A glutamate on a helix near the C-terminus was the landmark of this site on a carrier domain-containing protein from Paenibacillus. With it lay a leucine, a histidine and an asparagine from the same helical stretch, a few N-terminal residues, and a leucine and a second glutamate in a loop. The binder was an antibody Fv, comprising the variable domains of a heavy chain (HC) and a light chain (LC). Every structure and effect described here was predicted, and none rests on measurement.

Target sequence: MNKFELVQSIISKIMNVPVEKVTLESVKSDFEHWDSLNQLNLVMELEAIFNVSIPIDEIANIDSVESILHILNSIHN

Starting Fv: VH: QVQLVQSGAEVKKPGASVKVSCKAFGYNFLDYYIHWVRQAPGQGLEWVGWIYPQSGLTKYAQKFQGRVTMTRDTSISTAYMELSRLRSDDTAVYYCARRQLGGPPRYLDVWGQGTMVTVSS VL: DIQMTQSPSSVSASVGDRVTIACRASQDISNKLNWYQQRPGKAPQLLIYAASNLQSGVPSRFSGSGSGTDFTLTINSLQPEDFATYYCQQYDDFPLTFGGGTKLEIK

This is the structural model for those sequences.
């Protein structure tokens, strides 16, 4: 699976939506359950799956699928 | 410096195909979409589609669906647009342009120099 | 598709003039509008994103305003290098669509 597909499945799981509802263009406001708690759950799952540490100042910048991929590209190619 | 450099002008007959290349310099190719936009002589700008280089995902304007294929080679930081079954009204300058991955706002900040494709019988 | 209508299609003006270019969307696009400048024989260049934000390196004589369906690009104190064609572009929905352009010519 490429990085997008992994992110897609993580968001689907955490936000409790069908995987096909998560697209490259998806933003935080598209998901009813993307709250502060699930933001932290999302970060934890991203760190576990991608084996990275996301800098704390980048966590606040996570507001979309694209922002997640941008952060992952900057940490882990 | 950040730039996009496109392949040279092409002259084609109706029914042929053309493949335009767009090579990226000076930035992380995997962190930007490549959009393709065309401009017929003396006309405005028309969006063709985008490719996301890391995944290879694409989105095409409905008008081009079935005739356009966008690909990339990440090892040489190059995107490609292939347009098949060319018609005379496909005569245009074809631009590639990048859009940063990261969500809104969404804008095309760096453009290639353009590739003139002429379709004539 | 979201249709973008620009007016005027062309305008003649002198160096030092103030020029206003209008762009109308066929539906509410919030602030999801960009402006591009295209000099003859050159690729377009981004001027303004999200209706009102100047791109880095763009002179402050350029400004953008508007929201919803009606948007304006204003150029204060025209310079010789400003004689070009200007395009608005929406990014609210795909396909991305551009206005028909406004050609700014020297009087």
């Amino acid at each position: 699976m490429n990085k997008f597909e992994l992110v897609q499945s993580i968001i689907s799981k955490i936000m409790n939506v069908p995987v096909e509802k998560v697209t490259l263009e998806s933003v935080k406001s598209d998901f009813e359950h993307w709250d502060s708690l699930n933001q932290l759950n999302l970060v934890m799952e991203l760190e576990a799956i991608f084996n990275v540490s996301i800098p704390i100042d980048e966590i606040a910048n996570i507001d979309s699928v694209e922002s997640i991929l941008h952060i992952l590209n900057s940490i882990h190619n | 410096q950040v730039q996009l450099v496109q392949s040279g002008a092409e002259v084609k007959k109706p029914g042929a195909s053309v493949k335009v290349s767009c090579k990226a310099f000076g930035y992380n190719f995997l962190d930007y979409y490549i959009h393709w936009v065309r401009q017929a002589p003396g006309q405005g700008l028309e969006w063709v589609g985008w490719i996301y280089p890391q995944s290879g995902l694409t989105k095409y304007a409905q008008k081009f669906q079935g005739r356009v294929t966008m690909t990339r080679d990440t090892s040489i930081s190059t995107a490609y647009m292939e347009l098949s079954r060319l018609r005379s009204d496909d005569t245009a300058v074809y631009y590639c342009a990048r859009r940063q991955l990261g969500g809104p706002p969404r804008y095309l900040d760096v453009w290639g120099q353009g590739t003139m494709v002429t379709v004539s019988s | 598709d979201i249709q973008m209508t620009q007016s005027p299609s062309s305008v003649s003006a002198s160096v030092g003039d103030r020029v206003t270019i209008a762009c109308r969307a066929s539906q509410d696009i919030s602030n999801k509008l960009n402006w591009y400048q295209q000099r003859p024989g050159k690729a377009p260049q981004l001027l303004i994103y999200a209706a009102s934000n100047l791109q880095s390196g763009v002179p402050s004589r350029f400004s953008g305003s508007g929201s919803g369906t009606d948007f304006t690009l204003t150029i204060n104190s025209l310079q010789p290098e400003d004689f070009a064609t200007y395009y608005c572009q929406q990014y609210d929905d795909f396909p991305l669509t551009f206005g028909g352009g406004t050609k700014l010519e020297i009087k």

Residues are numbered sequentially along each chain, without an antibody numbering scheme. Each mutant was compared with the parent sequence, meaning the best design up to that point.

## HC G103V

HC Gly103 lay in CDR-H3. The starting Fv could not be placed reliably on the target, so the glycine had no assignable contacts. The valine mutant ranked worse. Its placement was also uncertain, and although a branched side chain restricts a loop more than glycine does, no contact explained the result.

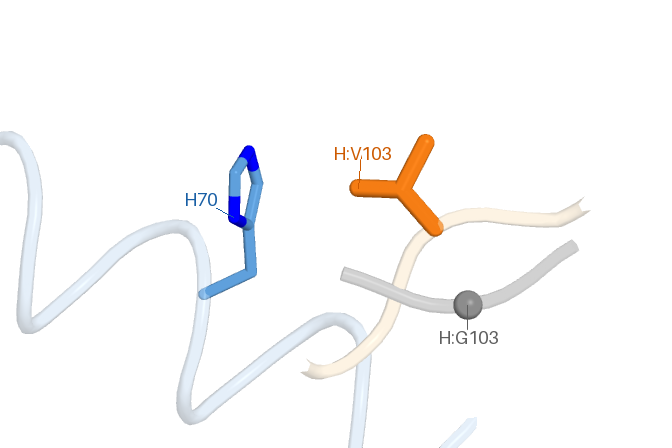
HC G103V near target His70, with the parent laid onto the mutant's pose, the old residue in gray, the new one in orange and the target in blue. Only one of the repeated predictions is pictured each time, with dashes for its possible hydrogen bonds; the text follows the consensus of the predictions, so the two can differ.

## HC D31T

Threonine replaced HC Asp31 in CDR-H1, whose partners in the starting Fv were unknown. Predicted affinity decreased. No dependable binding mode emerged, so the loss of the carboxylate could not be tied to a particular interaction.

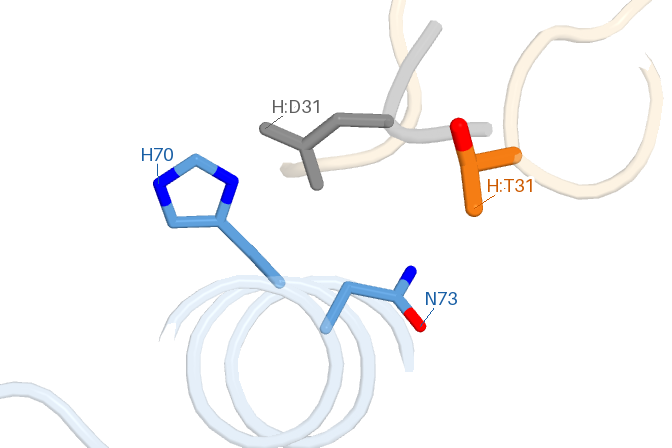
HC D31T with target His70 and Asn73.

## HC L101R

This mutation put a long, cationic side chain in place of HC Leu101, a CDR-H3 residue with no established contacts. The mutant came out behind in the prediction. It too lacked a well-defined complex, which left any preference for a nonpolar residue here a conjecture.

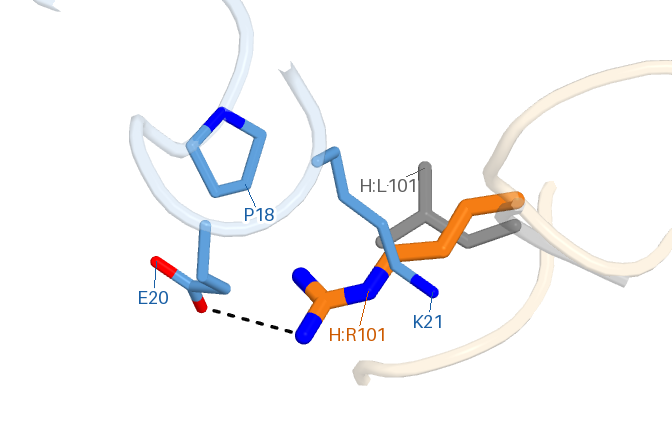
HC L101R with target Pro18, Glu20 and Lys21, the parent superimposed on the mutant's pose.

## HC R99H

HC Arg99, at the start of CDR-H3 and likewise without known partners, became histidine. The change was predicted to be deleterious. Histidine is shorter than arginine and mostly uncharged, but the model was too uncertain to show whether reach or charge mattered.

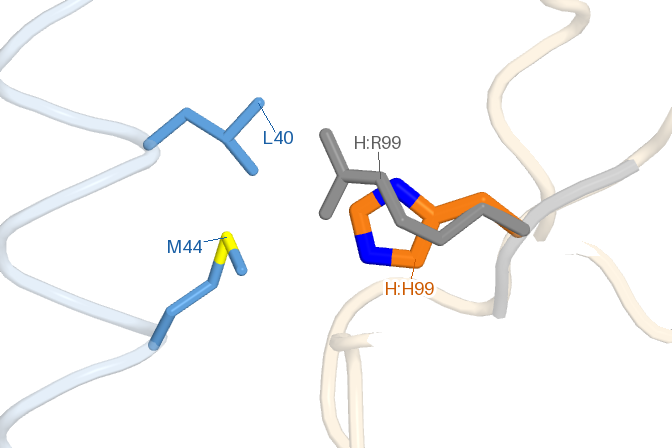
HC R99H with target Leu40 and Met44, the parent superimposed on the mutant's pose.

## HC Q54E

In CDR-H2, HC Gln54, whose contacts were also undefined, was exchanged for glutamate. The mutant was predicted to bind more tightly and became the parent sequence.

The Fv now adopted a well-defined position. HC Glu54 lay against target Asn2 and Lys3 and formed hydrogen bonds to the backbone of target Lys3 and Phe4. These two residues begin a helix, where free backbone NH groups and the helix dipole favor a negative charge. The carboxylate probably capped this helix end better than the neutral amide of similar shape.

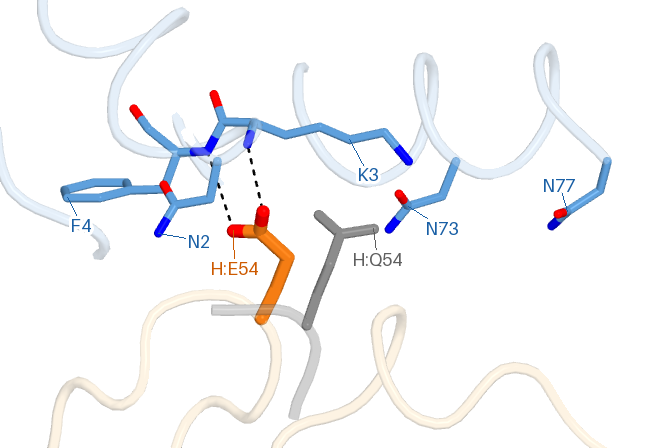
HC Q54E with target Asn2, Lys3, Phe4, Asn73 and Asn77.

## HC W50P

HC Trp50 of CDR-H2, which rested against Leu24 in the target loop, was changed to proline. This mutant was predicted to bind more weakly. Proline made no persistent contact, and the backbone hydrogen bond from HC Gly102 to target Glu66 also disappeared. Removing the indole probably both uncovered the leucine and disturbed the support for CDR-H3.

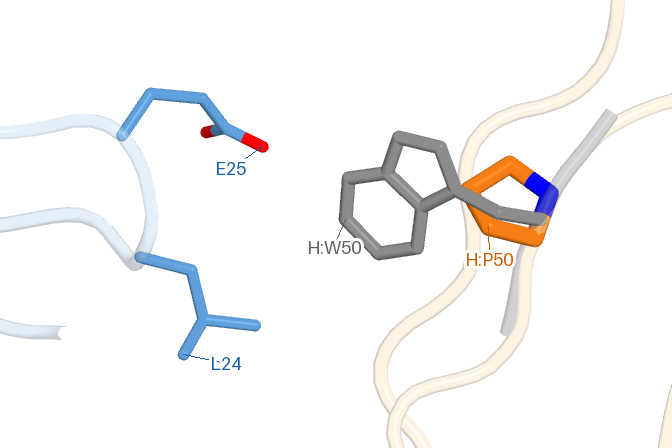
HC W50P with target Leu24 and Glu25.

## HC L101Y

HC Leu101 sat against target Glu66, Leu69 and His70, on neighboring helical turns, and was replaced by tyrosine. Predicted affinity decreased sharply. The Fv no longer had a reliable position, which suggested that the space occupied by leucine could not take a longer, rigid ring with a polar tip.

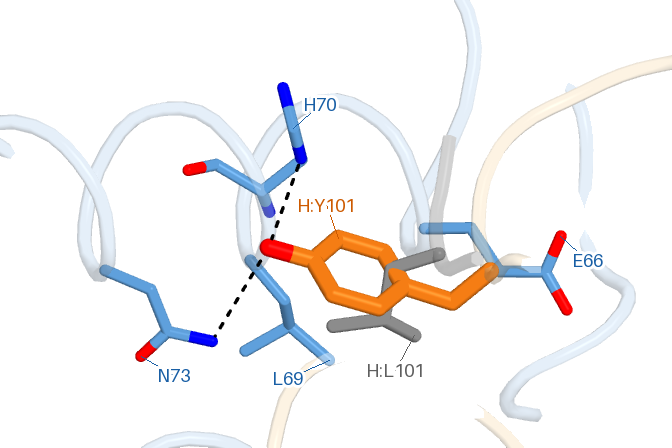
HC L101Y with target Glu66, Leu69, His70 and Asn73.

## HC K59W

Tryptophan was substituted for HC Lys59, a CDR-H2 residue that only grazed target Glu25. The mutant ranked worse than the parent sequence. The indole found no lasting partner on the target. Even a loosely placed lysine can attract a nearby carboxylate, and that attraction was presumably given up with no packing in return.

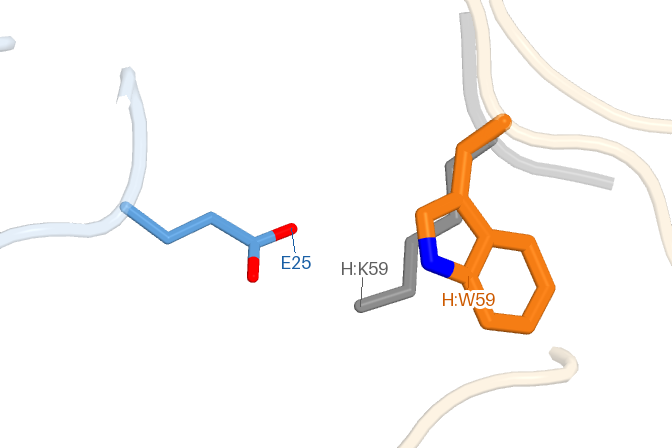
HC K59W beside target Glu25.

## HC S55D

HC Ser55 in CDR-H2, in contact with target Phe4, became aspartate. The prediction put this mutant behind. Aspartate lay against target Asn2 instead, while neighboring HC Glu54 gained a salt bridge to target Lys3 but lost its hydrogen bond to that residue's backbone. Adjacent carboxylates may have repelled one another and upset the helix cap, at a cost the new ion pair did not repay.

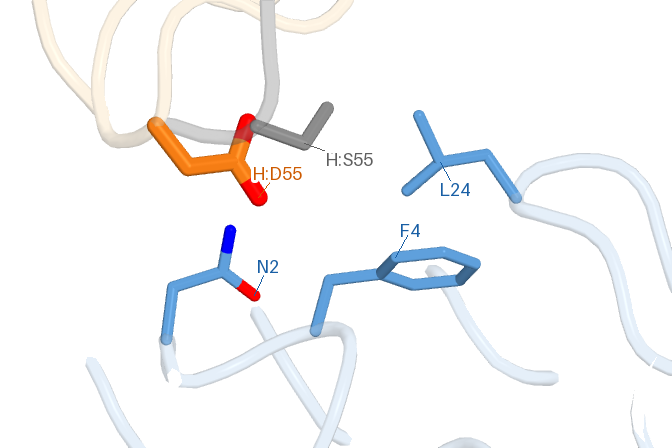
HC S55D with target Asn2, Phe4 and Leu24.

## HC D31L

In the parent sequence, HC Asp31 formed hydrogen bonds to target His70 and Asn73 and lay close against the latter. Its replacement by leucine was predicted to be deleterious. Leucine touched both residues but bonded to neither, and a new hydrogen bond from HC Tyr52 to target Asn73 apparently did not compensate. Together with the earlier threonine mutant, this suggested a preference for a carboxylate opposite this polar patch.

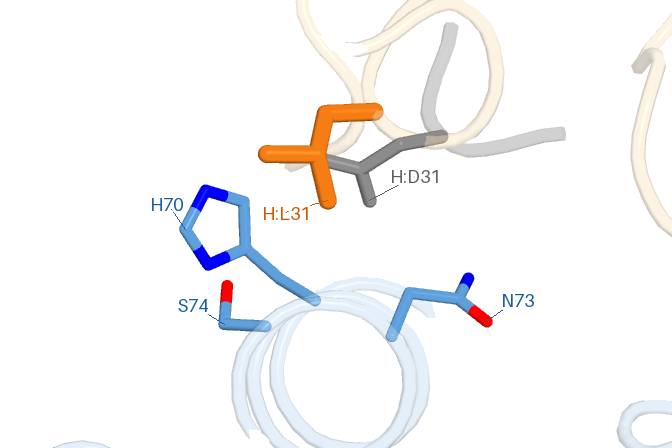
HC D31L with target His70, Asn73 and Ser74.

## HC R106Q

HC Arg106 in CDR-H3 formed a salt bridge with target Glu66 and was mutated to glutamine. The change was predicted to be roughly neutral, and the parent sequence was retained. Glutamine scarcely reached the glutamate, while HC Asp31 gained contact with target His70. The bridge may have been worth little because the glutamate had other partners, or the added contact may have offset its loss.

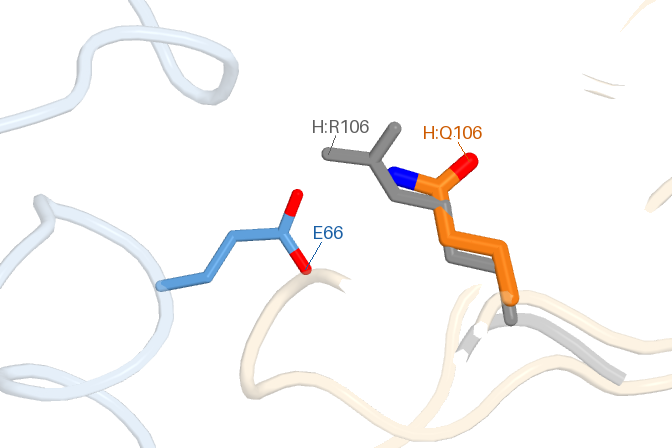
HC R106Q beside target Glu66.

## HC L101G

Glycine at HC position 101 removed the leucine side chain that lay across target Glu66, Leu69 and His70. The mutant came out far behind in the prediction. No reliable complex remained. Lost nonpolar packing and a more flexible CDR-H3 were both plausible causes, and the results with arginine and tyrosine implied that bulk alone was no substitute for leucine.

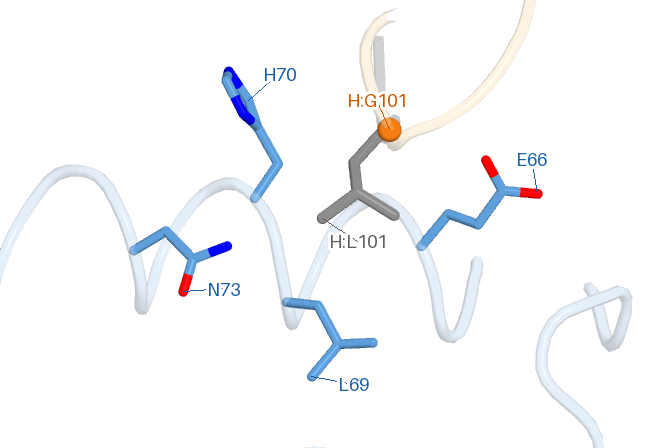
HC L101G with target Glu66, Leu69, His70 and Asn73, the mutant superimposed on the parent's pose.

## HC L57Q

HC Leu57 of CDR-H2 touched target Phe4 and Leu24 and was exchanged for glutamine. Predicted affinity increased, and HC Q54E/L57Q became the parent sequence. Glutamine touched the same two residues, so the contacts did not explain the gain. Possibly its methylene groups preserved the packing while its amide better suited a partly solvated position.

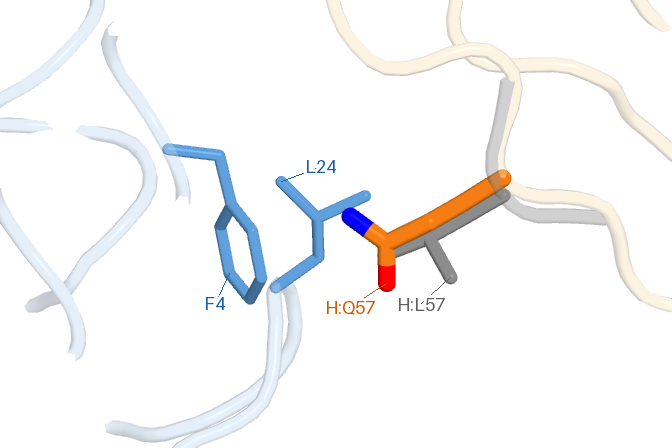
HC L57Q with target Phe4 and Leu24.

## HC Y52L

Leucine took the place of HC Tyr52, a CDR-H2 residue spanning target Leu24 and Leu69. Weaker binding was predicted. The new side chain reached only target Leu24, and HC Glu54 lost contact with target Asn2. Elsewhere, the HC Leu30 backbone gained a hydrogen bond to target Asn73, and HC Asp31 met target His70. These additions seemed to count for less than a ring long enough to link the target's loop and helix.

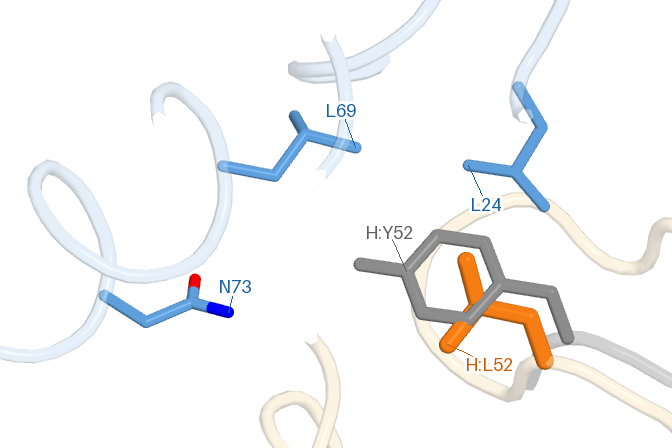
HC Y52L with target Leu24, Leu69 and Asn73.

## HC L101Y in the Q54E/L57Q background

Tyrosine again replaced HC Leu101, which in this parent sequence contacted target Glu66 and Leu69. The mutant ranked far worse. As before, the binding mode became uncertain. The change in CDR-H2 had evidently not relaxed the preference for a medium-sized aliphatic residue against the helix.

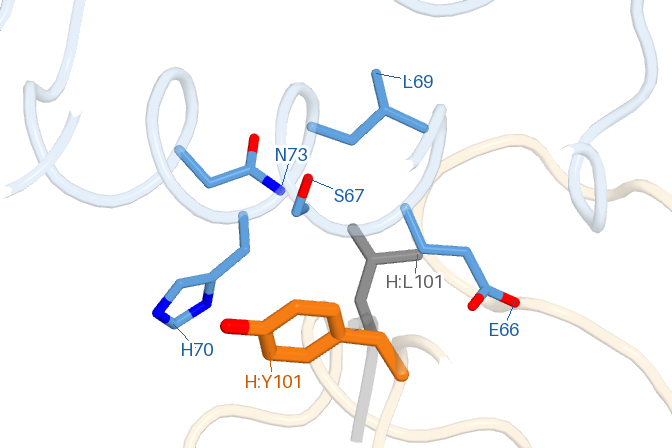
HC L101Y with target Glu66, Ser67, Leu69, His70 and Asn73.

## HC L30F

HC Leu30 in CDR-H1, which made only glancing contact with target Asn73, became phenylalanine. The mutant was predicted to bind much more tightly, and the mutation was kept.

The backbone of HC Phe30 formed a hydrogen bond to target Asn73, and HC Glu54 gained a salt bridge to target Lys3. The ring itself had no evident partner on the target, so its effect was probably indirect. It may have packed within the antibody and settled CDR-H1 and the adjacent CDR-H2 into a more favorable arrangement.

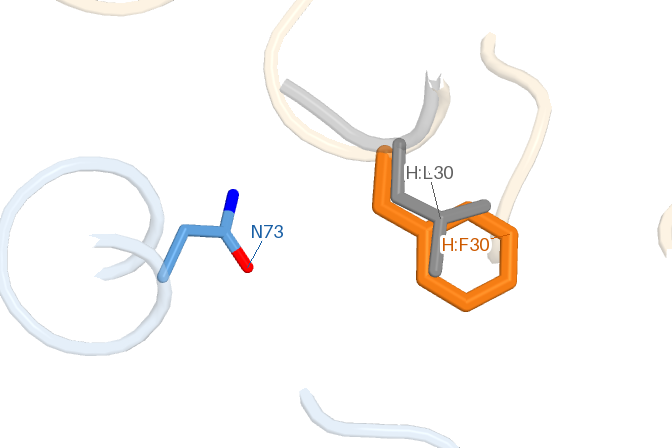
HC L30F beside target Asn73.

## The resulting design and the preferences of the site

The best design was HC L30F/Q54E/L57Q, with the LC unchanged. It ranked far better than the starting Fv, and its interface was predicted with confidence.

Final Fv: VH: QVQLVQSGAEVKKPGASVKVSCKAFGYNFFDYYIHWVRQAPGQGLEWVGWIYPESGQTKYAQKFQGRVTMTRDTSISTAYMELSRLRSDDTAVYYCARRQLGGPPRYLDVWGQGTMVTVSS VL: DIQMTQSPSSVSASVGDRVTIACRASQDISNKLNWYQQRPGKAPQLLIYAASNLQSGVPSRFSGSGSGTDFTLTINSLQPEDFATYYCQQYDDFPLTFGGGTKLEIK

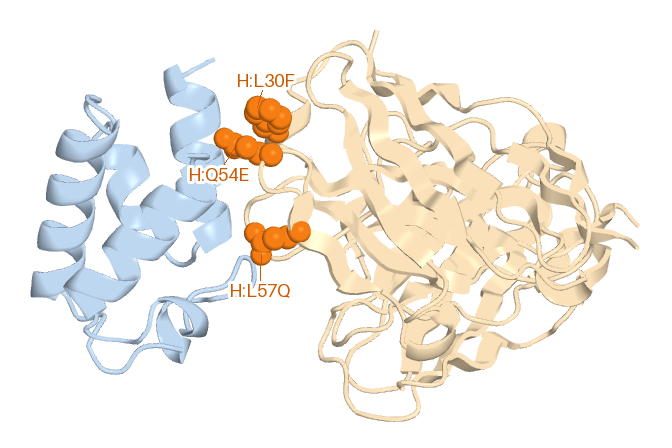
The whole final complex, with the target in pale blue, the Fv in pale orange and the side chains of HC L30F/Q54E/L57Q as orange spheres.

The HC carried the modelled interface, and the predictions favored closely fitted nonpolar side chains over the target's two leucines. The aromatic HC Tyr33, Trp50 and Tyr52 covered target Leu24, while HC Tyr52 and Leu101 met target Leu69. HC Leu101 was the most sensitive residue tested, with arginine, tyrosine and glycine all ranking below it.

Around this center, the predictions favored polar complementarity. Target Glu66 received a salt bridge from HC Arg99 and hydrogen bonds from HC Tyr33 and the HC Gly102 backbone, whereas HC Arg106 appeared dispensable. Target His70 and Asn73 paired with the carboxylate of HC Asp31, assisted by HC Gln100 against the histidine and by a backbone bond to the asparagine from HC position 30, where phenylalanine was preferred. At the target's N-terminal helix, the favored combination was HC Glu54 as the cap, with the uncharged HC Ser55 and Gln57 against target Phe4. HC Lys59 supplied a countercharge for target Glu25.

The predictions argued against changing the size or character of HC Leu101, removing the rings at HC positions 50 and 52, placing a second acid at HC position 55, and giving up the charged side chains at HC positions 31, 59 and 99.